# Designing a nanobody against replication factor A protein 3

The target was replication factor A protein 3 from Agaricomycetes fungi, the small subunit of a complex that binds single-stranded DNA. The site was a patch of beta strands and neighboring loops, with a mix of hydrophobic and charged side chains.

Target sequence, possibly a single domain of the protein: MSDNLSTRVNSHRLPNFIGRVVRLVGKTLKIEGKIATLEASDQGQVKVVLPEGQSLKGTFNEILGRVIDDTTIELMVGIDLGSNLDMQLVDDMVELTFKRRFKNMFS

Starting nanobody, 114 residues long: QVQLQESGGGLVQAGGSLRLSCAASGSISSNNSMGWYRQAPGKQREFVAISFPEINNVAGSVKGRFTISRDNAKNTVYLQMNSLEPEDTAVYYCNVLYKFREYWGQGTQVTVSA

Structure prediction before any mutation:
């Protein structure tokens, strides 16, 4: 299993992943200093800590990063997803992935 | 580029305490996460604790027993392990996330006897 297969999450699942590297799609709401506030696909807010010299370019971004608390991700990579994204579809795909993990765990 | 040196492991009786240290050297700044992971024989490596400036967290299984702390001037992270149980026996690894990369130490053995 490679790092490019990191678990995709939304905001309410972050507490289950503290210490782990995840993928999260969000809409950038504001950037204050080195903290970007994003709205995740389930509409919760997530703080993304930007390393020195890093910025989020898009309106919508995919974040690869380490979860450091219930609502905070330390950025590793940001991918610009443009200005028009169906966040309900994104959230449906995230939740489908978790349903598949549940099914495999009990089979 | 980043080198990690763990220390402080050893053999201890159940109920005892140990303090692990991990010093980071090389090209590193203090604005990053440092953490502890552990691997018992036959098990996958698991999260134990993470420290980022102003944020500290530990795994639920060690909450109330383990405390993580950090000395940014020395780029060193500490894991204070109290009320140790035999189930805490593992190799403990230091981890740093810095500029898109994870760095791992060599590990330090912690053995807790009944």
């Amino acid at each position: 299993m490679s790092d490019n297969l990191s678990t995709r999450v939304n905001s309410h699942r972050l507490p289950n992943f503290i210490g782990r590297v995840v993928r999260l799609v969000g809409k950038t709401l504001k950037i204050e200093g080195k903290i970007a506030t994003l709205e995740a696909s389930d509409q919760g807010q997530v703080k993304v800590v930007l390393p020195e010299g890093q910025s989020l370019k898009g309106t919508f971004n995919e974040i690869l990063g380490r979860v450091i608390d219930d609502t905070t991700i330390e950025l590793m990579v940001g991918i610009d997803l443009g200005s028009n994204l169906d966040m309900q579809l994104v959230d449906d795909m995230v939740e489908l992935t978790f349903k598949r993990r549940f099914k495999n765990m009990f089979s | 580029q980043v080198q990690l040196q763990e220390s402080g492991g050893g053999l201890v009786q159940a109920g005892g305490s140990l303090r692990l240290s991990c010093a980071a050297s090389g090209s590193i700044s203090s604005n990053n996460s440092m953490g502890w992971y552990r691997q018992a024989p036959g098990k996958q490596r698991e999260f134990v604790a993470i420290s980022f400036p102003e944020i500290n967290n530990v795994a639920g299984s060690v909450k109330g027993r383990f405390t993580i702390s950090r000395d940014n001037a020395k780029n060193t992270v500490y894991l204070q392990m109290n009320s140790l149980e035999p189930e805490d026996t593992a190799v403990y690894y230091c981890n740093v996330l810095y500029k898109f990369r994870e760095y791992w130490g060599q590990g330090t053995q912690v053995t807790v006897s009944a």

All structures and outcomes here were computed, and none was confirmed by experiment. Numbering runs sequentially along each chain and follows no antibody scheme.

In the starting model, the nanobody's Ser33 in CDR1 hydrogen-bonded to target Arg66 and Glu74, while framework residues Tyr37 and Phe47 met the target around Ile18 and Gly19. CDR2 lay over target Ile68 and its neighbors, and CDR3 reached target Arg66, Glu74 and Met76. In each round, a script made substitutions in the best design so far, the incumbent, and the variant was compared with that design.

## CDR3 and CDR1

Round 1 changed the nanobody's phenylalanine 100 to alanine, and following this substitution, predicted binding was enhanced. In CDR3, Phe100 had rested against target Met76, and alanine kept that contact with only a methyl group. Elsewhere, nanobody Tyr37 gained packing against target Gly19. My inference is that the ring was unnecessary and that removing it let the nanobody settle more comfortably. The Ala100 design became the incumbent.

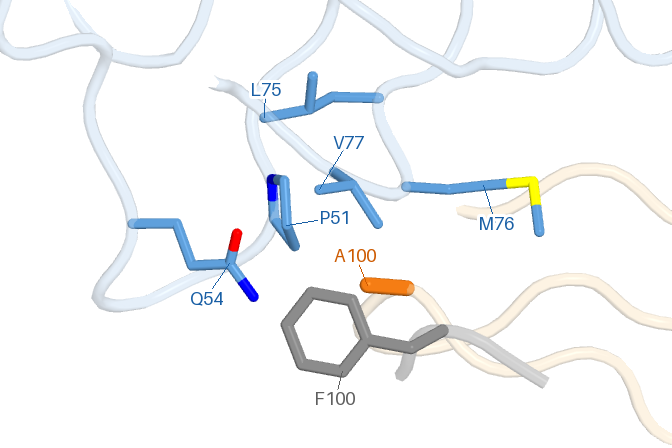
Phenylalanine 100 (gray) to alanine (orange), with target Pro51, Gln54, Leu75, Met76 and Val77 in blue. Each close-up shows one of several predicted models, with close polar atoms joined by dashes; a bond that most other predictions lack is treated as absent in the text.

Note on round 2, asparagine 31 to serine: computed binding stayed about where it was. This CDR1 residue only grazed target Lys34, and serine grazed both Lys34 and Glu74. Exchanging small polar side chains at such a loose contact probably changed little, and Asn31 stayed.

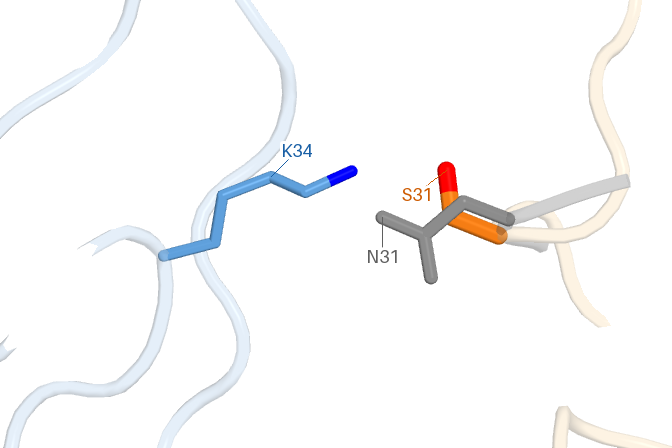
Asparagine 31 to serine, beside target Lys34.

According to the structural model, serine 33 to aspartate in round 3 greatly decreased binding. Ser33 had used both its backbone and its hydroxyl to hydrogen-bond with target Arg66 and Glu74. Aspartate traded that network for a salt bridge to Arg66 and put a negative charge near Glu74. The salt bridge apparently could not repay the lost bonds and the likely repulsion, and the variant was dropped.

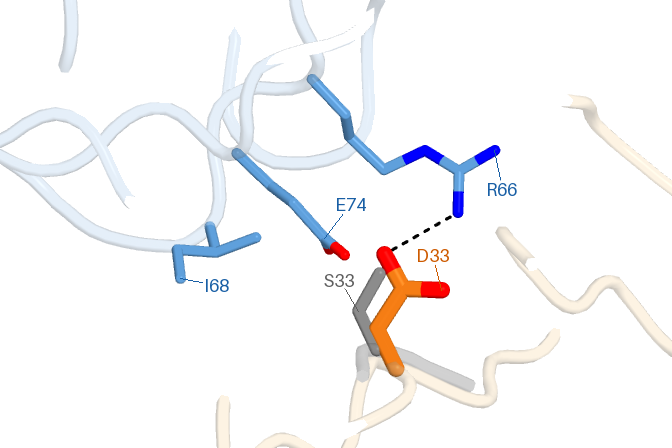
Serine 33 to aspartate, with target Arg66, Ile68 and Glu74.

Round 4 combined asparagine 31 to lysine, valine 96 to tyrosine and lysine 99 to isoleucine, and I'd call the set a heavy loser for predicted binding. Lys31 brought a positive charge close to target Lys34. In CDR3, position 96 still only brushed target Arg66, while position 99 brushed target Pro51 and now Gln54 too. Nanobody Asn32 gained a hydrogen bond to target Glu74. Repulsion between the lysines or the bulk of the tyrosine could have been responsible, but neither was tested alone. None of the three was kept.

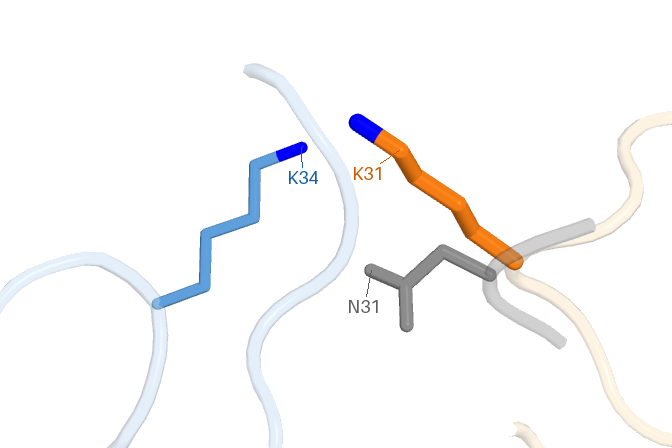
Asparagine 31 to lysine, beside target Lys34.

## CDR2 and the neighboring CDR1

Following proline 53 to methionine in round 5, modelled binding was enhanced. Pro53 in CDR2 had made no consistent contact with the target, and methionine only just reached target Val49. So light a touch does not explain the gain, although replacing a rigid proline may have let the loop adjust. Met53 joined Ala100 in the incumbent.

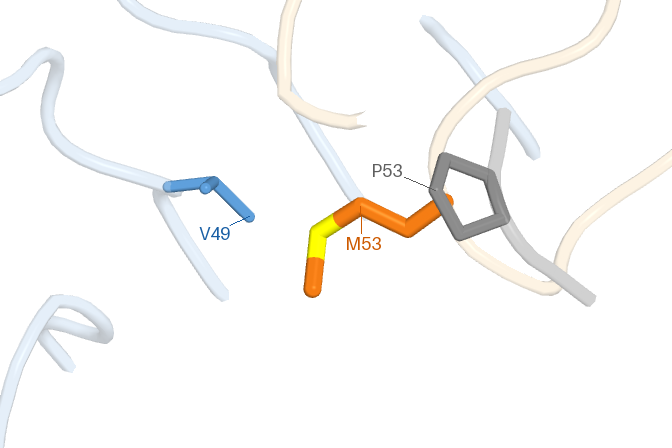
Proline 53 to methionine, near target Val49.

Note on round 6, which changed asparagine 32 to leucine, isoleucine 55 to methionine and asparagine 57 to proline: predicted binding went down sharply. Leu32 lost a faint contact with target Glu74, while Met55 covered target Ile68, Asp69 and Thr72 as isoleucine had. Pro57 still lay against target Ile18 but lacked asparagine's hydrogen bond to the backbone of target Ile68. Nanobody Ser33 also lost its backbone bonds to target Arg66 and Glu74. I suspect the missing hydrogen bonds mattered, though no single substitution could be blamed. The incumbent stood.

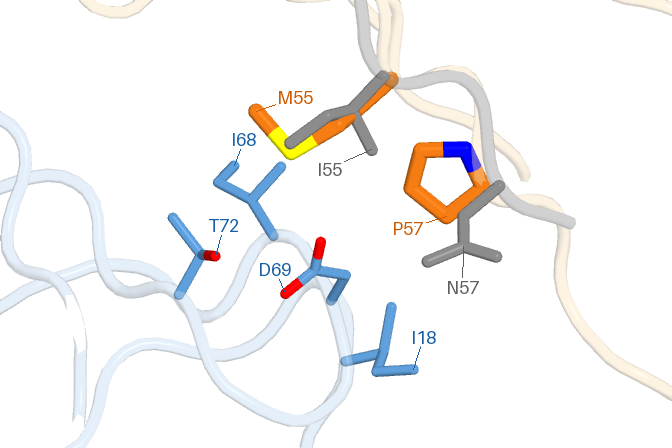
Isoleucine 55 to methionine and asparagine 57 to proline, with target Ile18, Ile68, Asp69 and Thr72.

In round 7, the model indicated that valine 58 to threonine left binding essentially unaffected. The two side chains have similar shapes, and neither made lasting contact with the target from this CDR2 position, so the new hydroxyl had no evident partner across the interface. Val58 remained.

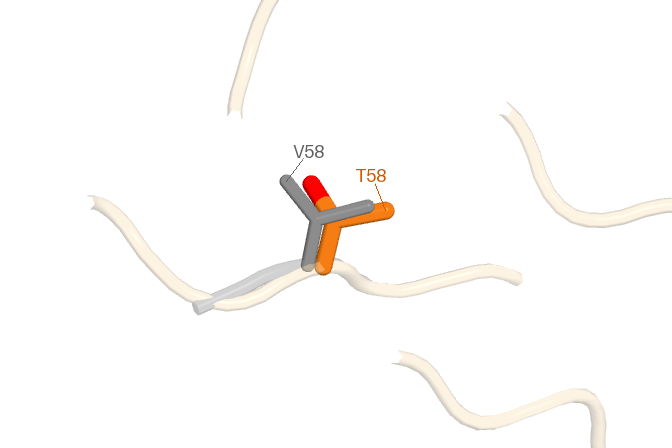
Valine 58 to threonine, with no target residue near enough to be drawn.

Round 8 took serine 33 to tyrosine, which I'd call a major loser for expected binding. The model could no longer place the nanobody on the target with confidence, so there were no new contacts to interpret. Serine had sat close enough to target Arg66 and Glu74 to bond through its backbone, which probably left no room for an aromatic ring. Ser33 was retained.

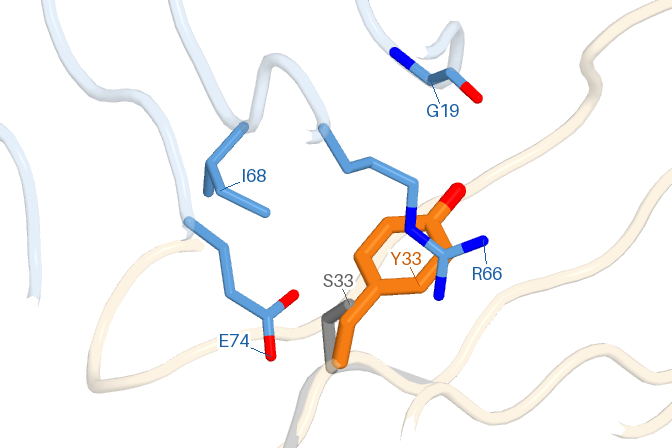
Serine 33 to tyrosine, laid onto the earlier design's pose, with target Gly19, Arg66, Ile68 and Glu74.

After asparagine 57 to serine in round 9, predicted binding was largely unaltered. Serine gave up the packing against target Ile18 but preserved the hydrogen bond to the backbone of target Ile68. Proline had done the reverse in round 6, which hinted that the bond was the more useful contact, though the other substitutions in that round clouded the comparison. The incumbent did not change.

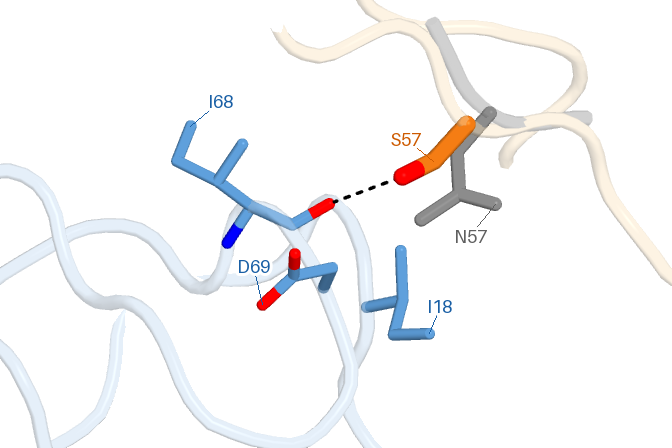
Asparagine 57 to serine, with target Ile18, Ile68 and Asp69.

## The surface around target Arg66 and Glu74

Note on leucine 97 to isoleucine, in round 10: modelled binding more or less stayed put. Both isomers lay across target Arg66, Glu74 and Met76 from CDR3, so moving the branch point seemed tolerable. Nanobody Asn57 lost its contact with target Ile18, again at no evident cost. Leu97 was kept.

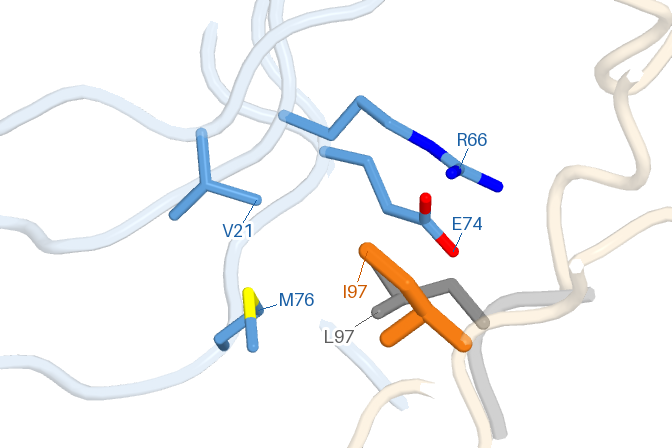
Leucine 97 to isoleucine, with target Val21, Arg66, Glu74 and Met76.

According to the prediction for round 11, leucine 97 to phenylalanine decreased binding. The ring kept the contacts with target Arg66, Glu74 and Met76 and added one with Val21, so lost contacts did not explain the result. Since leucine and isoleucine had fared alike, this spot probably suited a medium aliphatic side chain better than a large, flat one. The substitution was discarded.

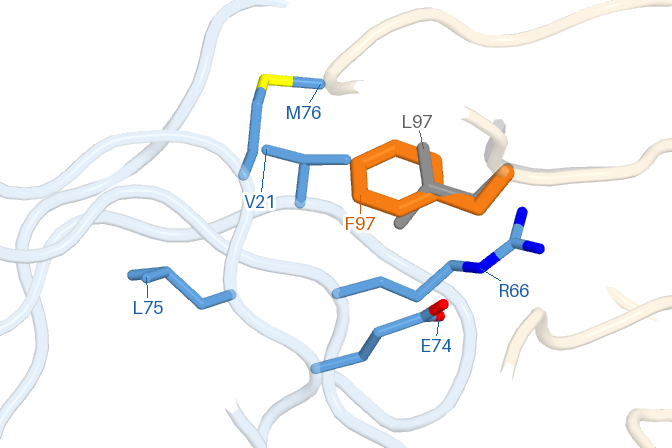
Leucine 97 to phenylalanine, with target Val21, Arg66, Glu74, Leu75 and Met76.

Round 12 brought together isoleucine 50 to valine, leucine 97 to phenylalanine and alanine 100 to serine, and I'd call that a big loser for computed binding. Ile50 in CDR2 had pressed against target Arg66 and Ile68, whereas the shorter valine only skimmed Ile68. Phe97 touched target Val21, Glu74 and Met76 but no longer Arg66, and nanobody Glu102 lost its salt bridge to that arginine. Ser100 stayed against target Met76 and added a hydrogen bond to its backbone. Phe97 had already been unfavorable alone, and loosening several contacts around Arg66 at once may have deepened the loss. The incumbent held.

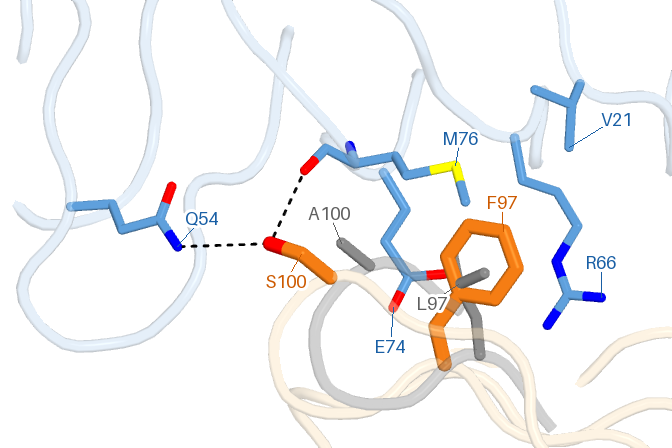
Leucine 97 to phenylalanine and alanine 100 to serine, with target Val21, Gln54, Arg66, Glu74 and Met76.

Following serine 33 to asparagine in round 13, predicted binding was greatly reduced. The nanobody shifted on the target, and Asn33 hydrogen-bonded to target Arg8 and Glu62 in place of Arg66 and Glu74. Nanobody Ile50 and Leu97 came away from Arg66, and Asn57 lost its bond to the backbone of target Ile68. Being polar was apparently not enough to fit serine's place, and the variant was set aside.

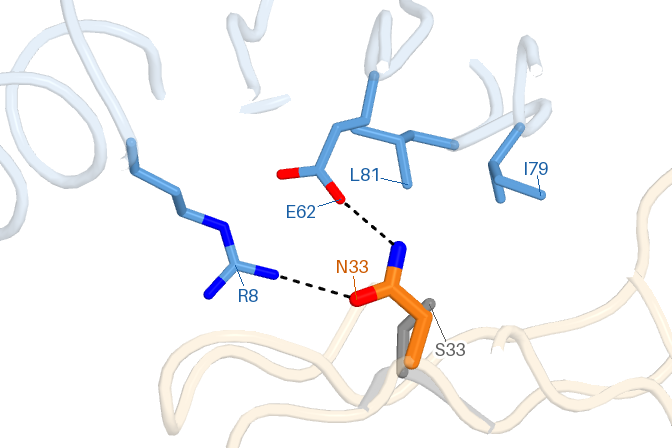
Serine 33 to asparagine, with the old binder laid onto the new pose beside target Arg8, Glu62, Ile79 and Leu81.

Note on round 14, isoleucine 50 to leucine: expected binding held roughly steady. Leucine stopped packing against target Arg66 but stayed on target Ile68. That suggested this particular contact with Arg66 was dispensable, at least while the rest of the interface held. Ile50 stayed in the incumbent.

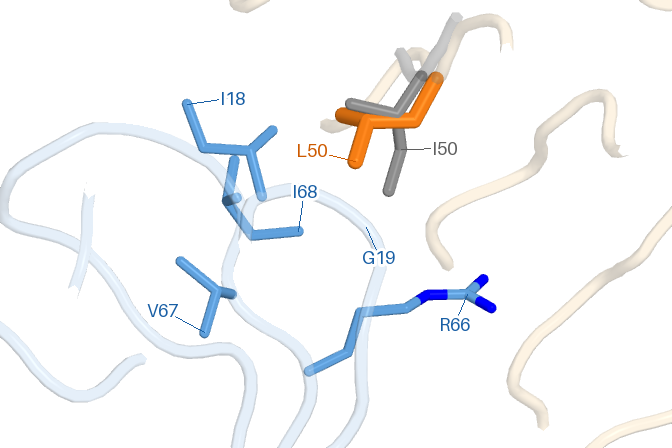
Isoleucine 50 to leucine, with target Ile18, Gly19, Arg66, Val67 and Ile68.

Going by the model, serine 33 to threonine in round 15 decreased binding severely. No reliable placement of the nanobody emerged, even though threonine retains the hydroxyl that serine had offered to target Arg66 and Glu74. It differs only by a methyl group on the beta carbon, so I inferred that even this much bulk disturbed the bonding geometry. Threonine was not kept.

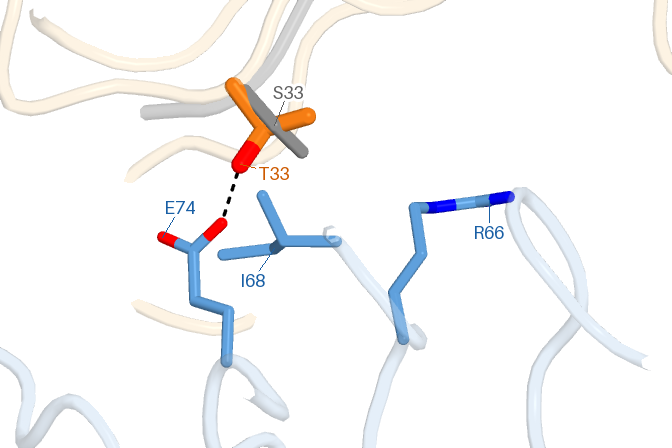
Serine 33 to threonine, with target Arg66, Ile68 and Glu74.

Round 16 changed serine 33 to arginine, and I'd call it a loser for predicted binding by a wide margin. Arginine could in principle pair with target Glu74, but it would also bring a long, positive side chain alongside target Arg66. The model gave no trustworthy arrangement in which to check either idea. With acidic, basic, aromatic and neutral polar replacements all faring badly, size and shape looked like the common problem. Serine stayed.

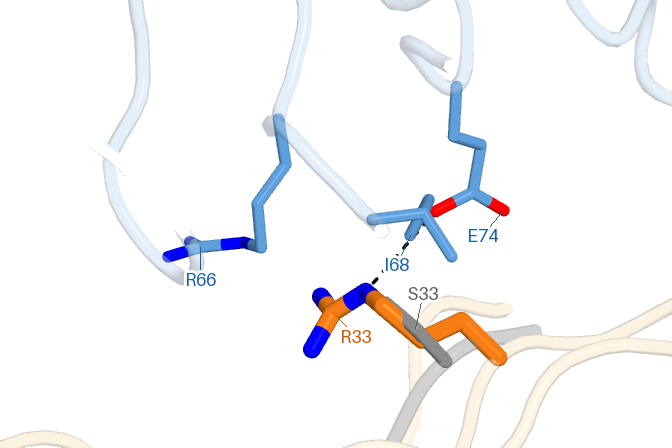
Serine 33 to arginine, with target Arg66, Ile68 and Glu74.

## The CDR loops near target Ile68, Arg66 and Lys34

Round 17 changed asparagine 56 to lysine, asparagine 57 to serine and glutamate 102 to valine, and following these substitutions, modelled binding was enhanced. Position 56 in CDR2 had no stable target contact before or after. Ser57 kept the hydrogen bond to the backbone of target Ile68 and let go of Ile18. In CDR3, Val102 merely grazed target Arg66, where glutamate had formed a salt bridge.

These contacts did not account for the improvement. Ser57 alone had been neutral in round 9, which pointed to the other substitutions or to the combination. Both Lys56 and Val102 shifted the nanobody's charge in the positive direction, and Glu102 had been near target Asp3 in the starting model, so an electrostatic benefit was possible but unproven. All three were carried into the incumbent.

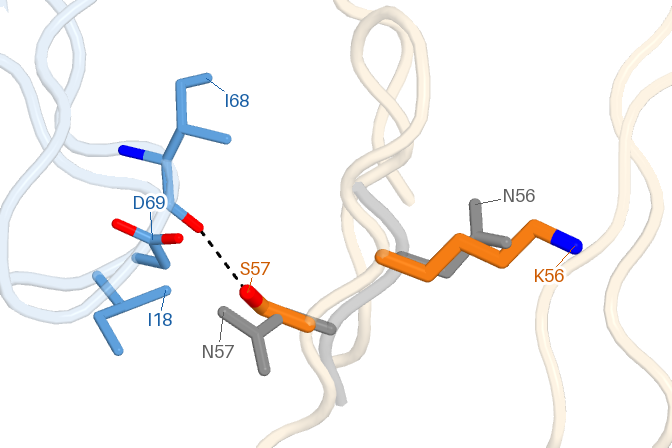
Asparagine 57 to serine and asparagine 56 to lysine, with target Ile18, Ile68 and Asp69.

Note on glycine 35 to aspartate, in round 18: predicted binding fell steeply. Gly35 in CDR1 had lain just within reach of target Arg66, but with aspartate there the model found no dependable pose. Glycine has no side chain, and I suspect the space it left was too tight for a carboxylate, despite the opposite charge nearby. Gly35 was retained.

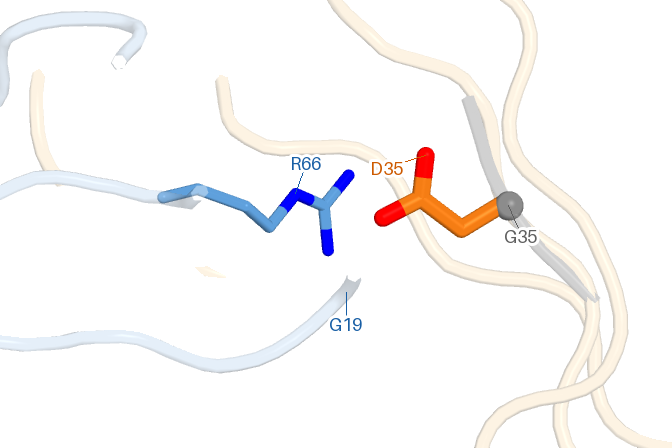
Glycine 35 to aspartate, laid onto the earlier design's pose, with target Gly19 and Arg66.

Round 19 tried asparagine 31 to serine on the updated incumbent, and according to the structural model, binding was about the same. By now Asn31 formed a hydrogen bond with target Lys34, and serine made one too. Either side chain can offer an oxygen to a lysine, which probably explained the tie. Asn31 remained.

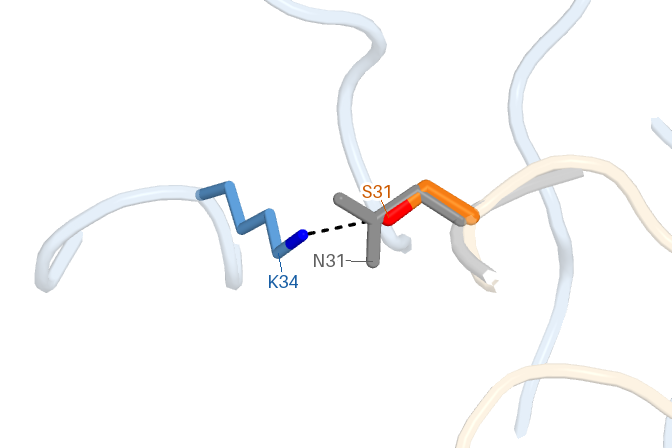
Asparagine 31 to serine, next to target Lys34.

## The whole interface

The best design was the incumbent from round 17, with a confidently modelled interface and far better predicted binding than the start. It carried proline 53 to methionine, asparagine 56 to lysine, asparagine 57 to serine, phenylalanine 100 to alanine and glutamate 102 to valine.

Its sequence: QVQLQESGGGLVQAGGSLRLSCAASGSISSNNSMGWYRQAPGKQREFVAISFMEIKSVAGSVKGRFTISRDNAKNTVYLQMNSLEPEDTAVYYCNVLYKARVYWGQGTQVTVSA

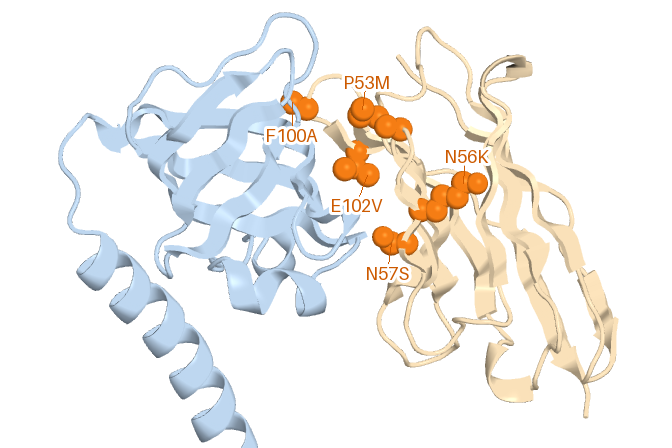
The whole final complex, with the target in pale blue, the binder in pale orange and the side chains that differ from the start as orange spheres.

Above all, the predictions favored a close, uncharged hydrogen-bonding fit around target Arg66 and Glu74. Nanobody Ser33 bonded to both and tolerated none of the replacements tried. Tyr37 and Asn95 also bonded to Arg66 in the best design, and nearby position 35 did far better as glycine than as aspartate.

Around that center, they favored hydrophobic side chains of moderate size: isoleucine or leucine at nanobody position 50 against target Ile68, and either one at position 97 against target Arg66, Glu74 and Met76. Alanine served better than phenylalanine at position 100. Nanobody Phe47 covered target Ile18 and Gly19, and Phe52 and Ile55 lay around target Ile68, although none of these was varied alone. Methionine was preferred to proline at position 53, where it ended up against target Lys34. Asparagine and serine both suited positions 31 and 57, bonding to target Lys34 and the Ile68 backbone respectively.

The predictions argued against anything larger than serine at position 33, phenylalanine at position 97, and combinations that broke the backbone hydrogen bonds or stripped several contacts from target Arg66. Nor did they reward adding an acid beside that arginine: the best design had no salt bridge to it, and held it with neutral hydrogen bonds and aliphatic packing.